A loop tyrosine, flanked by a methionine and a lysine, marked one side of the binding site on the target, a thioredoxin-dependent peroxiredoxin. The starting design was a 63-residue minibinder with three helices. All structures and all judgments of binding were computed rather than measured.

Target sequence: MSETQSPEQQSPNPGQSISPFEADSTAGRFSSAELQQTLVLYFYPKDNTPGCTTQSMDFRDHHDAFVTASALVVGVSRDSLKSHENFKKKYELPFALISDPDEALCTQFGVMKNKTMYGKPVRGIERSTFVISKQGELLKVWRGVKIPGHVAEVLEFVKSI

Starting binder sequence: RPDLENMSKEEQVATMLAVYRRYLEAGDHDGAEDAAMVLTEVYGELFGIDEEEAWRQLERRLQ

Structure prediction before any mutation:
Amino acid sequence: MSETQSPEQQSPNPGQSISPFEADSTAGRFSSAELQQTLVLYFYPKDNTPGCTTQSMDFRDHHDAFVTASALVVGVSRDSLKSHENFKKKYELPFALISDPDEALCTQFGVMKNKTMYGKPVRGIERSTFVISKQGELLKVWRGVKIPGHVAEVLEFVKSI
Amino acid sequence: RPDLENMSKEEQVATMLAVYRRYLEAGDHDGAEDAAMVLTEVYGELFGIDEEEAWRQLERRLQ
């Protein structure tokens, strides 16, 4: 049954259950239906830009701590799988990257923003991070993320669960 | 500042390269990423290539 989405379901909030999703990733088909760990799902605008590279390397550099805290980090952008494989290899990212070119996940998590730049429309991901329990409940959201200190803050939250 | 549509494709690319660099110099990664998206689009249009290839060429040029 197809349902009309309400405005509240387009921007999920802590305490809500996240509808299961599947997507293509650098680790094969990703599914959120049977999570075995806390999921840290971060959305970033574009592979191989300085900001997104810094953020992804920050997650990489804290990888062992996330593993110890039983948290799975997964990145999402609209770039192709081919771009993601190159980005992951170049910066030695130890976690999966989901390719969302159709914006299915971006829409589900309400992370798309539209702007105008020099008269031209710009449609991009607002940098955001979601912490989802293994039961599929949204525990924490950061939207409009500024990169300095963010990954450490996410890690501290995950450790506190 | 002028709209890109009033410029040649070459002028659009040059303008957006300068805009991208200014955002990076200012430490404004959100602005730089927005500019990168526009730059990739207009570069791809100028050279008749897809956006993924356009960004690969631009990334090498911007090093």
């Amino acid at each position: 049954m197809s349902e009309t989405q309400s405005p509240e379901q387009q921007s999920p909030n802590p305490g809500q259950s996240i509808s299961p999703f599947e997507a293509d990733s650098t680790a094969g088909r990703f599914s959120s239906a049977e999570l075995q760990q806390t999921l840290v799902l971060y959305f970033y605008p574009k592979d191989n830009t300085p900001g997104c590279t810094t953020q992804s390397m920050d997650f990489r550099d804290h990888h062992d701590a996330f593993v110890t805290a039983s948290a799975l980090v997964v990145g999402v952008s609209r770039d192709s799988l081919k771009s993601h494989e190159n980005f992951k290899k170049k910066y030695e990212l130890p976690f999966a990257l989901i390719s969302d070119p159709d914006e299915a996940l971006c829409t589900q998590f309400g992370v798309m923003k539209n702007k105008t730049m020099y008269g031209k429309p710009v449609r991009g991901i607002e940098r955001s991070t979601f912490v989802i329990s293994k039961q599929g409940e949204l525990l924490k959201v950061w939207r409009g993320v500024k990169i300095p200190g963010h990954v450490a803050e996410v890690l501290e939250f995950v450790k506190s669960i | 500042r002028p709209d890109l549509e009033n410029m040649s494709k070459e002028e659009q690319v040059a303008t957006m390269l300068a805009v991208y660099r200014r955002y990076l110099e200012a430490g404004d990664h959100d602005g730089a990423e927005d500019a990168a998206m526009v730059l990739t689009e207009v570069y791809g249009e100028l050279f008749g290539i897809d956006e993924e290839e356009a960004w690969r060429q631009l990334e090498r040029r911007l090093q």

The binder's N-terminal loop and first helix met that tyrosine, target Y118. Its second helix lay across target P45, M117 and V122 and formed salt bridges with target K115, K120, R127 and K146. Its third helix reached target K46 to T49, S80 and K90. Each variant was compared with the parent sequence, the best design at that point.

## Variant 1

According to the structural model, D3P, T15S, V19Q and E59K greatly decreased binding, and no reliable complex emerged. In the parent sequence, binder V19 rested against target Y118 and binder E59 paired with target K90. The changes made the first position polar and reversed the charge of the second, but neither effect was isolated.

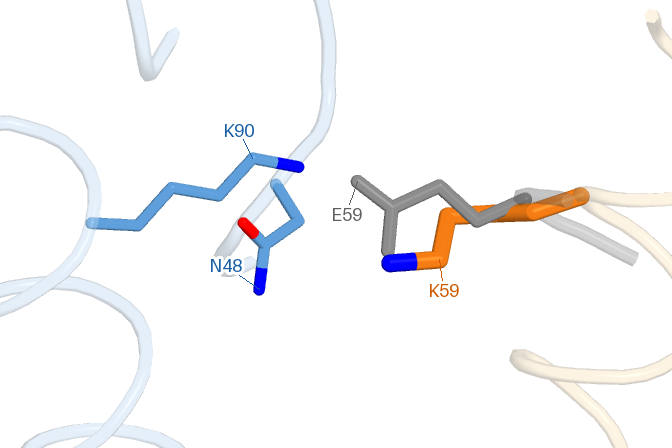
E59K near target N48 and K90, with the variant laid onto the earlier pose (old side chain gray, new orange, target residues blue). Throughout, dashed lines are the polar contacts of just the one model drawn; the text follows the consensus of the predictions, so the two can differ.

## Variant 2

L4K, L24F, E33R and A35Q were a large predicted loss for binding, leaving the binder's placement uncertain. Binder E33 had hydrogen-bonded to target T49 and the C52 backbone and formed a salt bridge with target R127. An arginine there would plausibly be repelled, although hydrophobic contacts at the other positions were altered too.

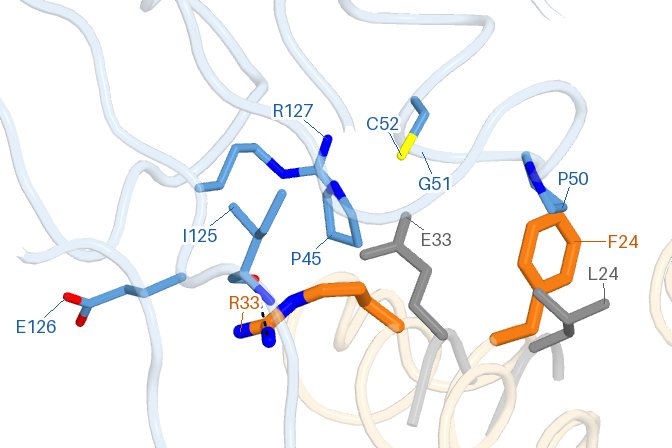
E33R and L24F near target P45, P50, C52 and R127.

## Variant 3

With L4Y, A35V, E52M and W55D, predicted binding went down. Binder W55 had lain against target K46 and T49 and hydrogen-bonded to the D47 backbone. The aspartate paired with target K46 but sat near the like-charged target D79. Binder M52 could not keep the glutamate's hydrogen bonds, and Y4 lost the leucine's hold on target Y118 and K120. Binder V35 still touched target M117.

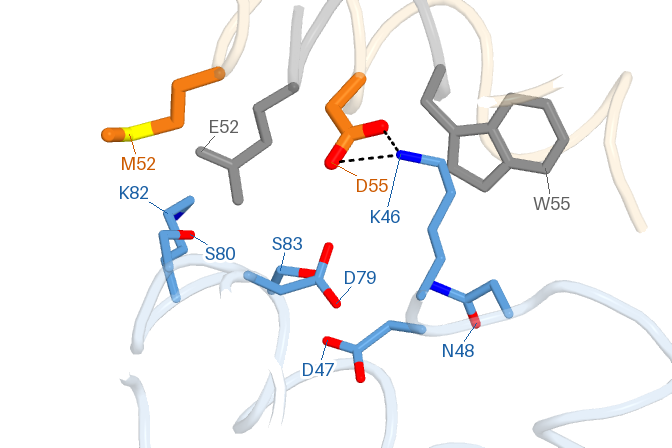
W55D and E52M near target K46, D47, D79 and S80.

## Variant 4

The binder carrying V19I, A35Y, M37D and E52K fell far below the parent sequence in predicted binding and could not be placed reliably. Binder M37 had covered target P45, V122 and G124, a largely nonpolar patch that probably suited a short, charged aspartate poorly. The added bulk at binder position 35, beside target M117, may also have mattered.

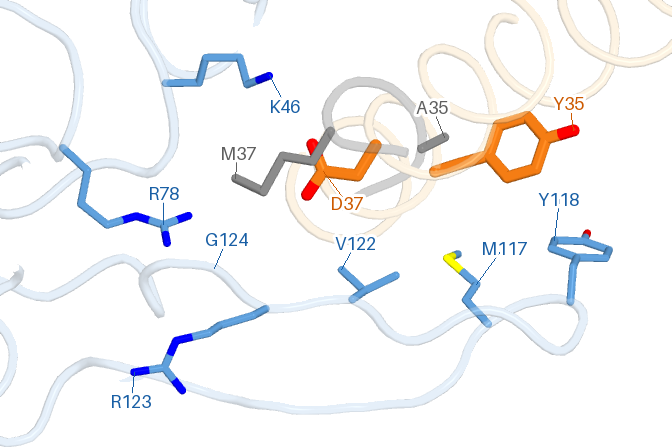
M37D and A35Y near target M117, Y118, V122 and G124.

## Variant 5

In the model, P2V, T15N, V38W and E52M sharply decreased binding and gave no trustworthy arrangement. Binder V38 had nestled against target M117 and K120, where tryptophan may have been too large. Methionine again removed the hydrogen-bonding group at binder position 52.

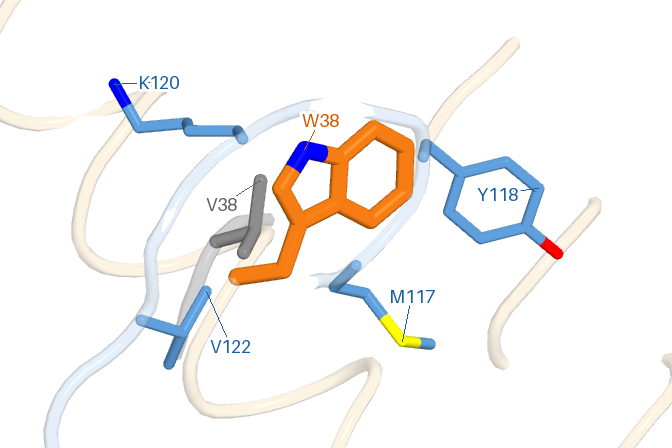
V38W near target M117, Y118, K120 and V122.

## Variant 6

L4Q, H29S, E33Y and E52A amounted to a large computed loss, and the binder adopted a different pose. Binder Y33 lay against target K115, M117 and V122, away from the glutamate's polar partners. Binder S29 lost the histidine's contact with target P50 and G51, while Q4 and A52 made no lasting contact. Anchors across the interface had thus gone together.

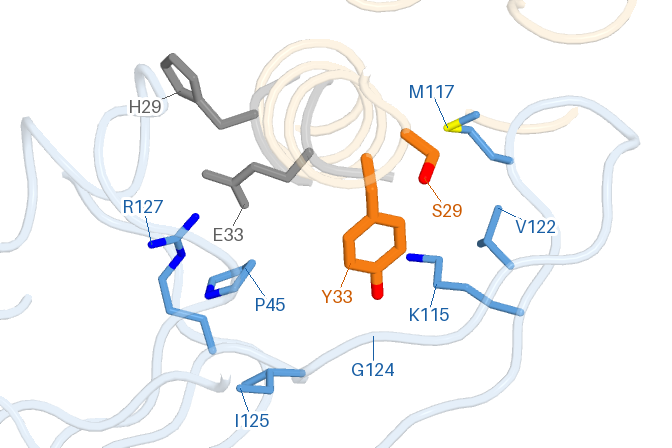
E33Y and H29S, with target P45, K115, M117, V122 and R127.

## Variant 7

For M16F, D34E, A35L and E52Y, predicted binding dropped steeply. Binder E34 kept the salt bridge with target K115 but no longer touched V122. Binder F16 and L35 both reached target Y118, and binder Y52 hydrogen-bonded to target N86. Binder L4, however, lost its backbone hydrogen bond to target Y118, suggesting that the larger side chains had displaced the N-terminal loop.

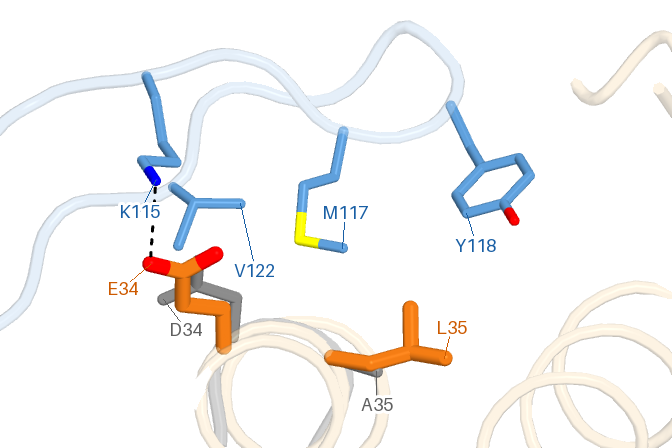
D34E and A35L near target K115, M117, Y118 and V122.

## Variant 8

Carrying M16Q, D34N, V38F and E52L, the binder badly underperformed the parent sequence in the prediction, with no dependable docking. Asparagine removed the charge that had paired binder D34 with target K115. Binder positions 16 and 38, both against target M117, became more polar and bulkier, respectively. Any of these could have contributed.

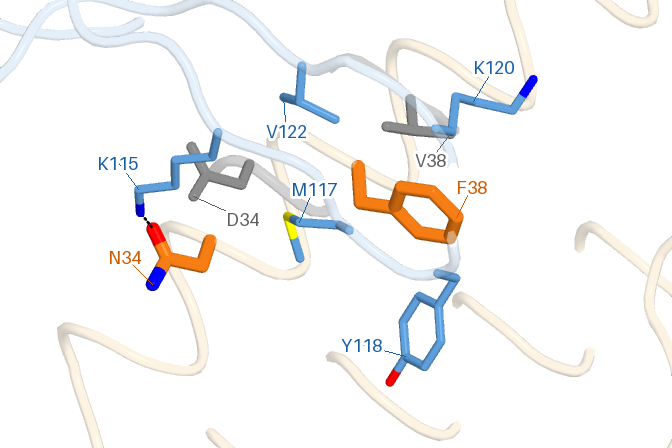
V38F and D34N near target K115, M117, K120 and V122.

## Variant 9

According to the model, R1F, P2Y, Y23I and M37S greatly decreased binding, and the complex was poorly defined. Serine was probably too small to cover target P45, V122 and G124 as methionine had. The other changes altered binder residues next to target M117 and Y118.

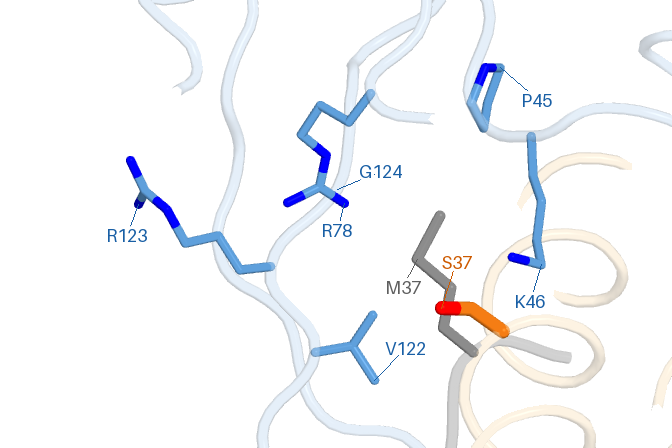
M37S near target P45, V122 and G124.

## Variant 10

Y23V, D34Y, E52D and R56Q were a heavy predicted loss. Binder Y34 leaned on target K115 and G124 without a salt bridge, binder V23 no longer reached target M117, and binder R1 and L4 came away from target Y118. Binder D52 kept the hydrogen bond to target S80, and Q56 removed a like charge near target K82, but these evidently did not compensate.

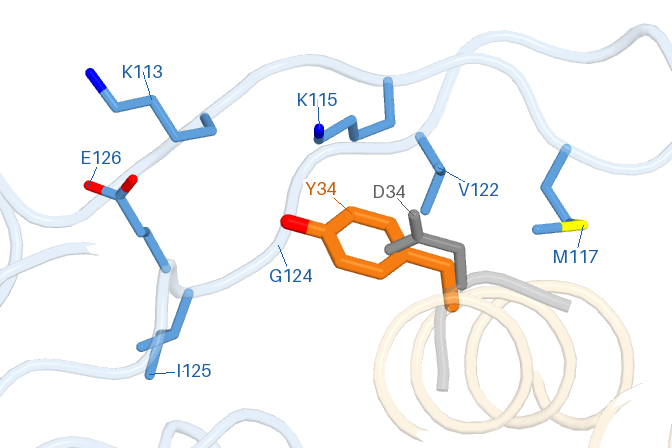
D34Y near target K115, M117, V122 and G124.

## Variant 11

With E5N, D30E, G31R and E59R, predicted binding went up, and this variant became the parent sequence. Binder N5 gained a hydrogen bond to the backbone of target G119, while binder P2 and R22 engaged target Y118. The longer binder E30 paired with target K115 as well as K146, and binder R31 only grazed target M117. These additions apparently outweighed the loss of binder E33's hydrogen bonds and the placement of binder R59 near the like-charged target K90. The original salt bridge to that lysine was therefore dispensable here.

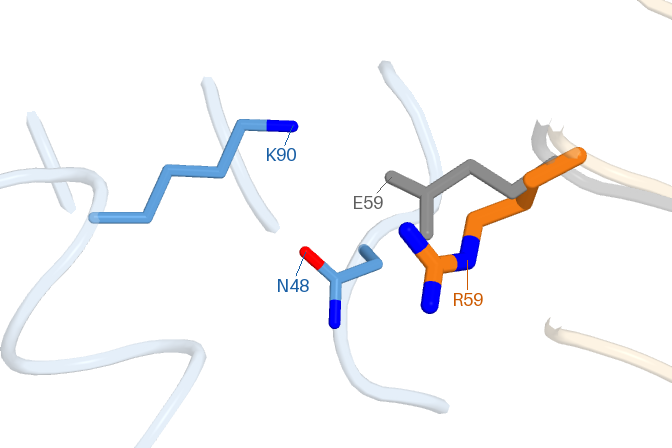
E59R near target N48 and K90.

## Variant 12

The binder carrying L4M, Q12Y, E33S and R59K trailed the new parent sequence by a wide predicted margin and had no reliable placement. Serine could not reproduce the salt bridge from binder E33 to target R127, the likeliest cause, although binder L4 at target Y118 was also replaced.

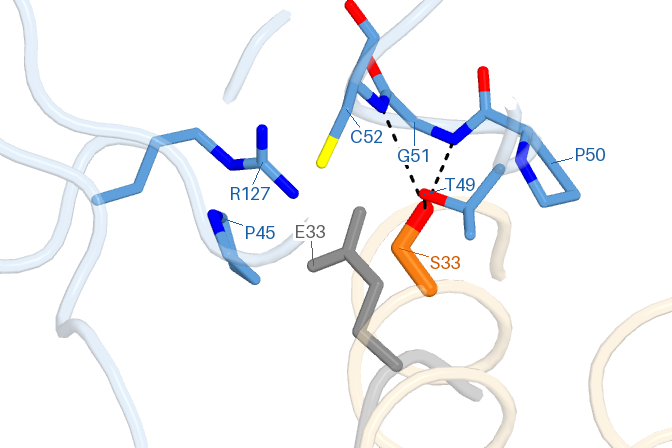
E33S near target P45, T49, C52 and R127.

## Variant 13

According to the model, V19I, A32T, E33D and R59S increased binding, and all were carried into the next parent sequence. Binder D33 kept the contact with target P45 and the salt bridge with R127, and it restored the hydrogen bond to target T49. Binder S59 removed the positive charge near target K90. Binder I19 stayed against target Y118, which gained a hydrogen bond from binder Y23, while binder T32 made no lasting contact. V19I had also appeared in variant 4, suggesting that its companions caused that loss.

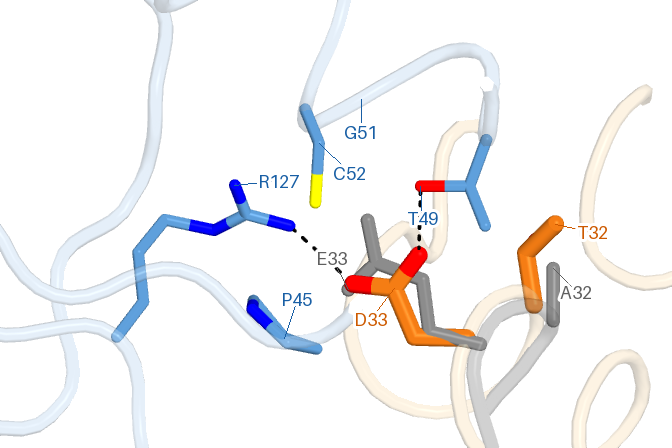
E33D and A32T near target P45, T49 and R127.

## Variant 14

I19E, D34M, M37Q and Q63V were a large computed loss. Binder M34 touched the same target residues as the aspartate but lacked its salt bridge with target K115. Binder Q37 hydrogen-bonded to the backbone of target R123 while giving up P45 and G124. Binder E19 added a hydrogen bond to target Y118, and V63 lost only marginal contacts. The new hydrogen bonds seemed a poor exchange for charge pairing and nonpolar coverage.

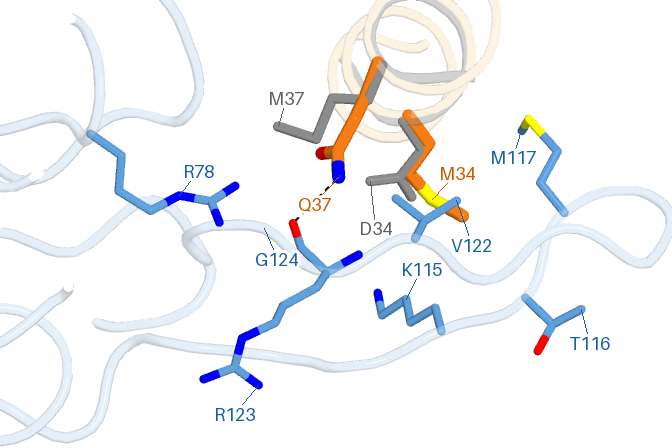
M37Q and D34M near target K115, M117, V122 and R123.

## Variant 15

For M16K, Y23W, E45N and E52I, predicted binding fell sharply. Binder K16 and W23 both lay against target Y118, but binder R1, P2 and L4 lost interactions with it, as though the first helix had gained contact at the loop's expense. Binder I52 could not hydrogen-bond to target S80, and binder position 45 stayed outside the interface.

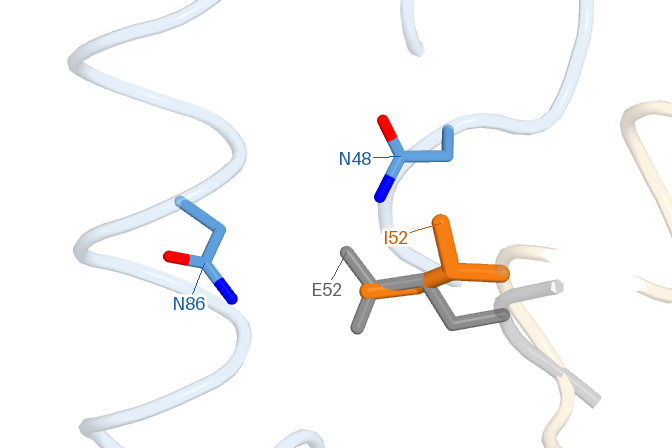
E52I near target N48 and N86, with the old binder laid onto the new pose.

## Variant 16

Carrying L4D, E30V, D34G and E52D, the binder greatly underperformed the parent sequence in the model, and its position was unresolved. Both binder carboxylates paired with target K115 were removed, and glycine may also have loosened the second helix. Aspartate at binder position 4 replaced a hydrophobic contact with target Y118 and K120.

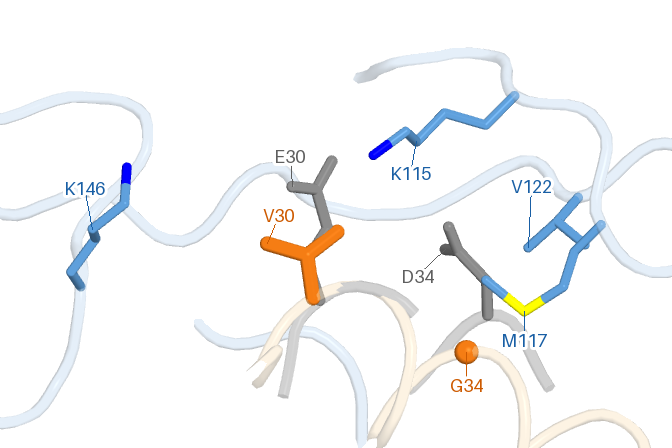
D34G and E30V near target K115, M117, V122 and K146.

## Variant 17

In the structural model, P2D, L4A, D34Q and T40S strongly decreased binding. Binder D2 and A4 lost touch with the target, and neighboring R1 and N5 let go of target Y118 and G119. Binder Q34 retained target M117 but lost K115 and V122. Binder S40, like the threonine, only brushed target K46, so the detached loop and missing salt bridge were the likelier causes.

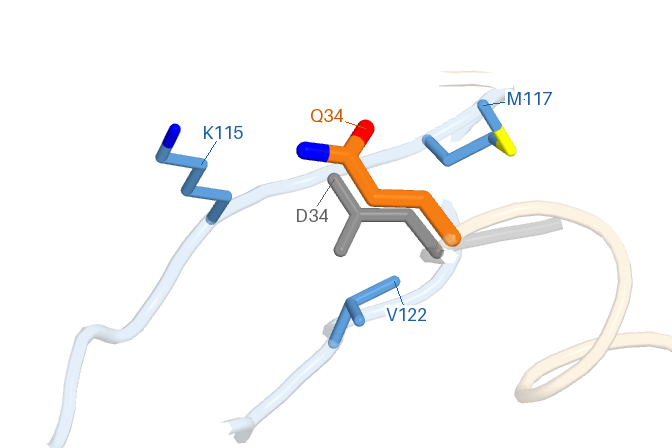
D34Q near target K115, M117 and V122.

## Final design and target preferences

Variant 13 was the best design overall, with a confidently modelled interface and far better predicted binding than the start. It differed from the start by E5N, V19I, D30E, G31R, A32T, E33D and E59S.

Final binder sequence: RPDLNNMSKEEQVATMLAIYRRYLEAGDHERTDDAAMVLTEVYGELFGIDEEEAWRQLSRRLQ

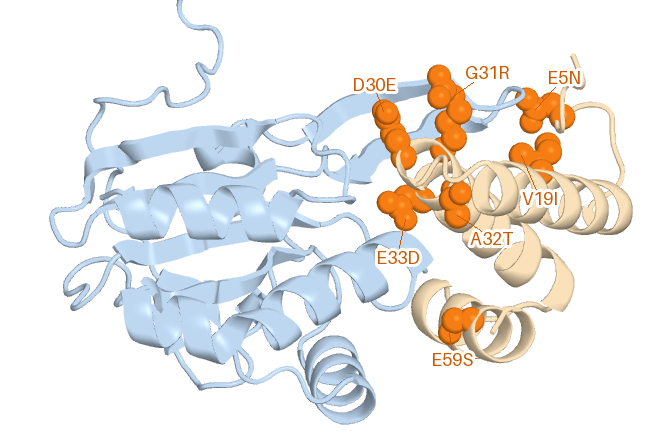
The final complex, with the target pale blue, the binder pale orange and side chains that differ from the start as orange spheres.

Because changes always came in groups, preferences at single positions remained inferences. The predictions favored acidic residues on the binder's second helix: D33 facing target R127 and T49, and D34 and E30 facing target K115. Beside them they favored a long nonpolar M37 over target P45 and V122, and a compact V38 against target M117 and K120.

Around target Y118, they favored a closely held binder loop, with L4 supplying hydrophobic contact and a backbone hydrogen bond, and N5 bonding to target G119. Binder I19 and Y23 supported this side. On the third helix, they favored W55 against target K46 and T49 and E52 hydrogen-bonded to target S80, whereas position 59 needed no salt bridge.

The predictions argued against removing the negative charge at binder position 33, replacing L4 or D34, putting polar residues at 37 or aromatic ones at 38, and gaining contacts with target Y118 at the cost of the N-terminal loop's hold on it.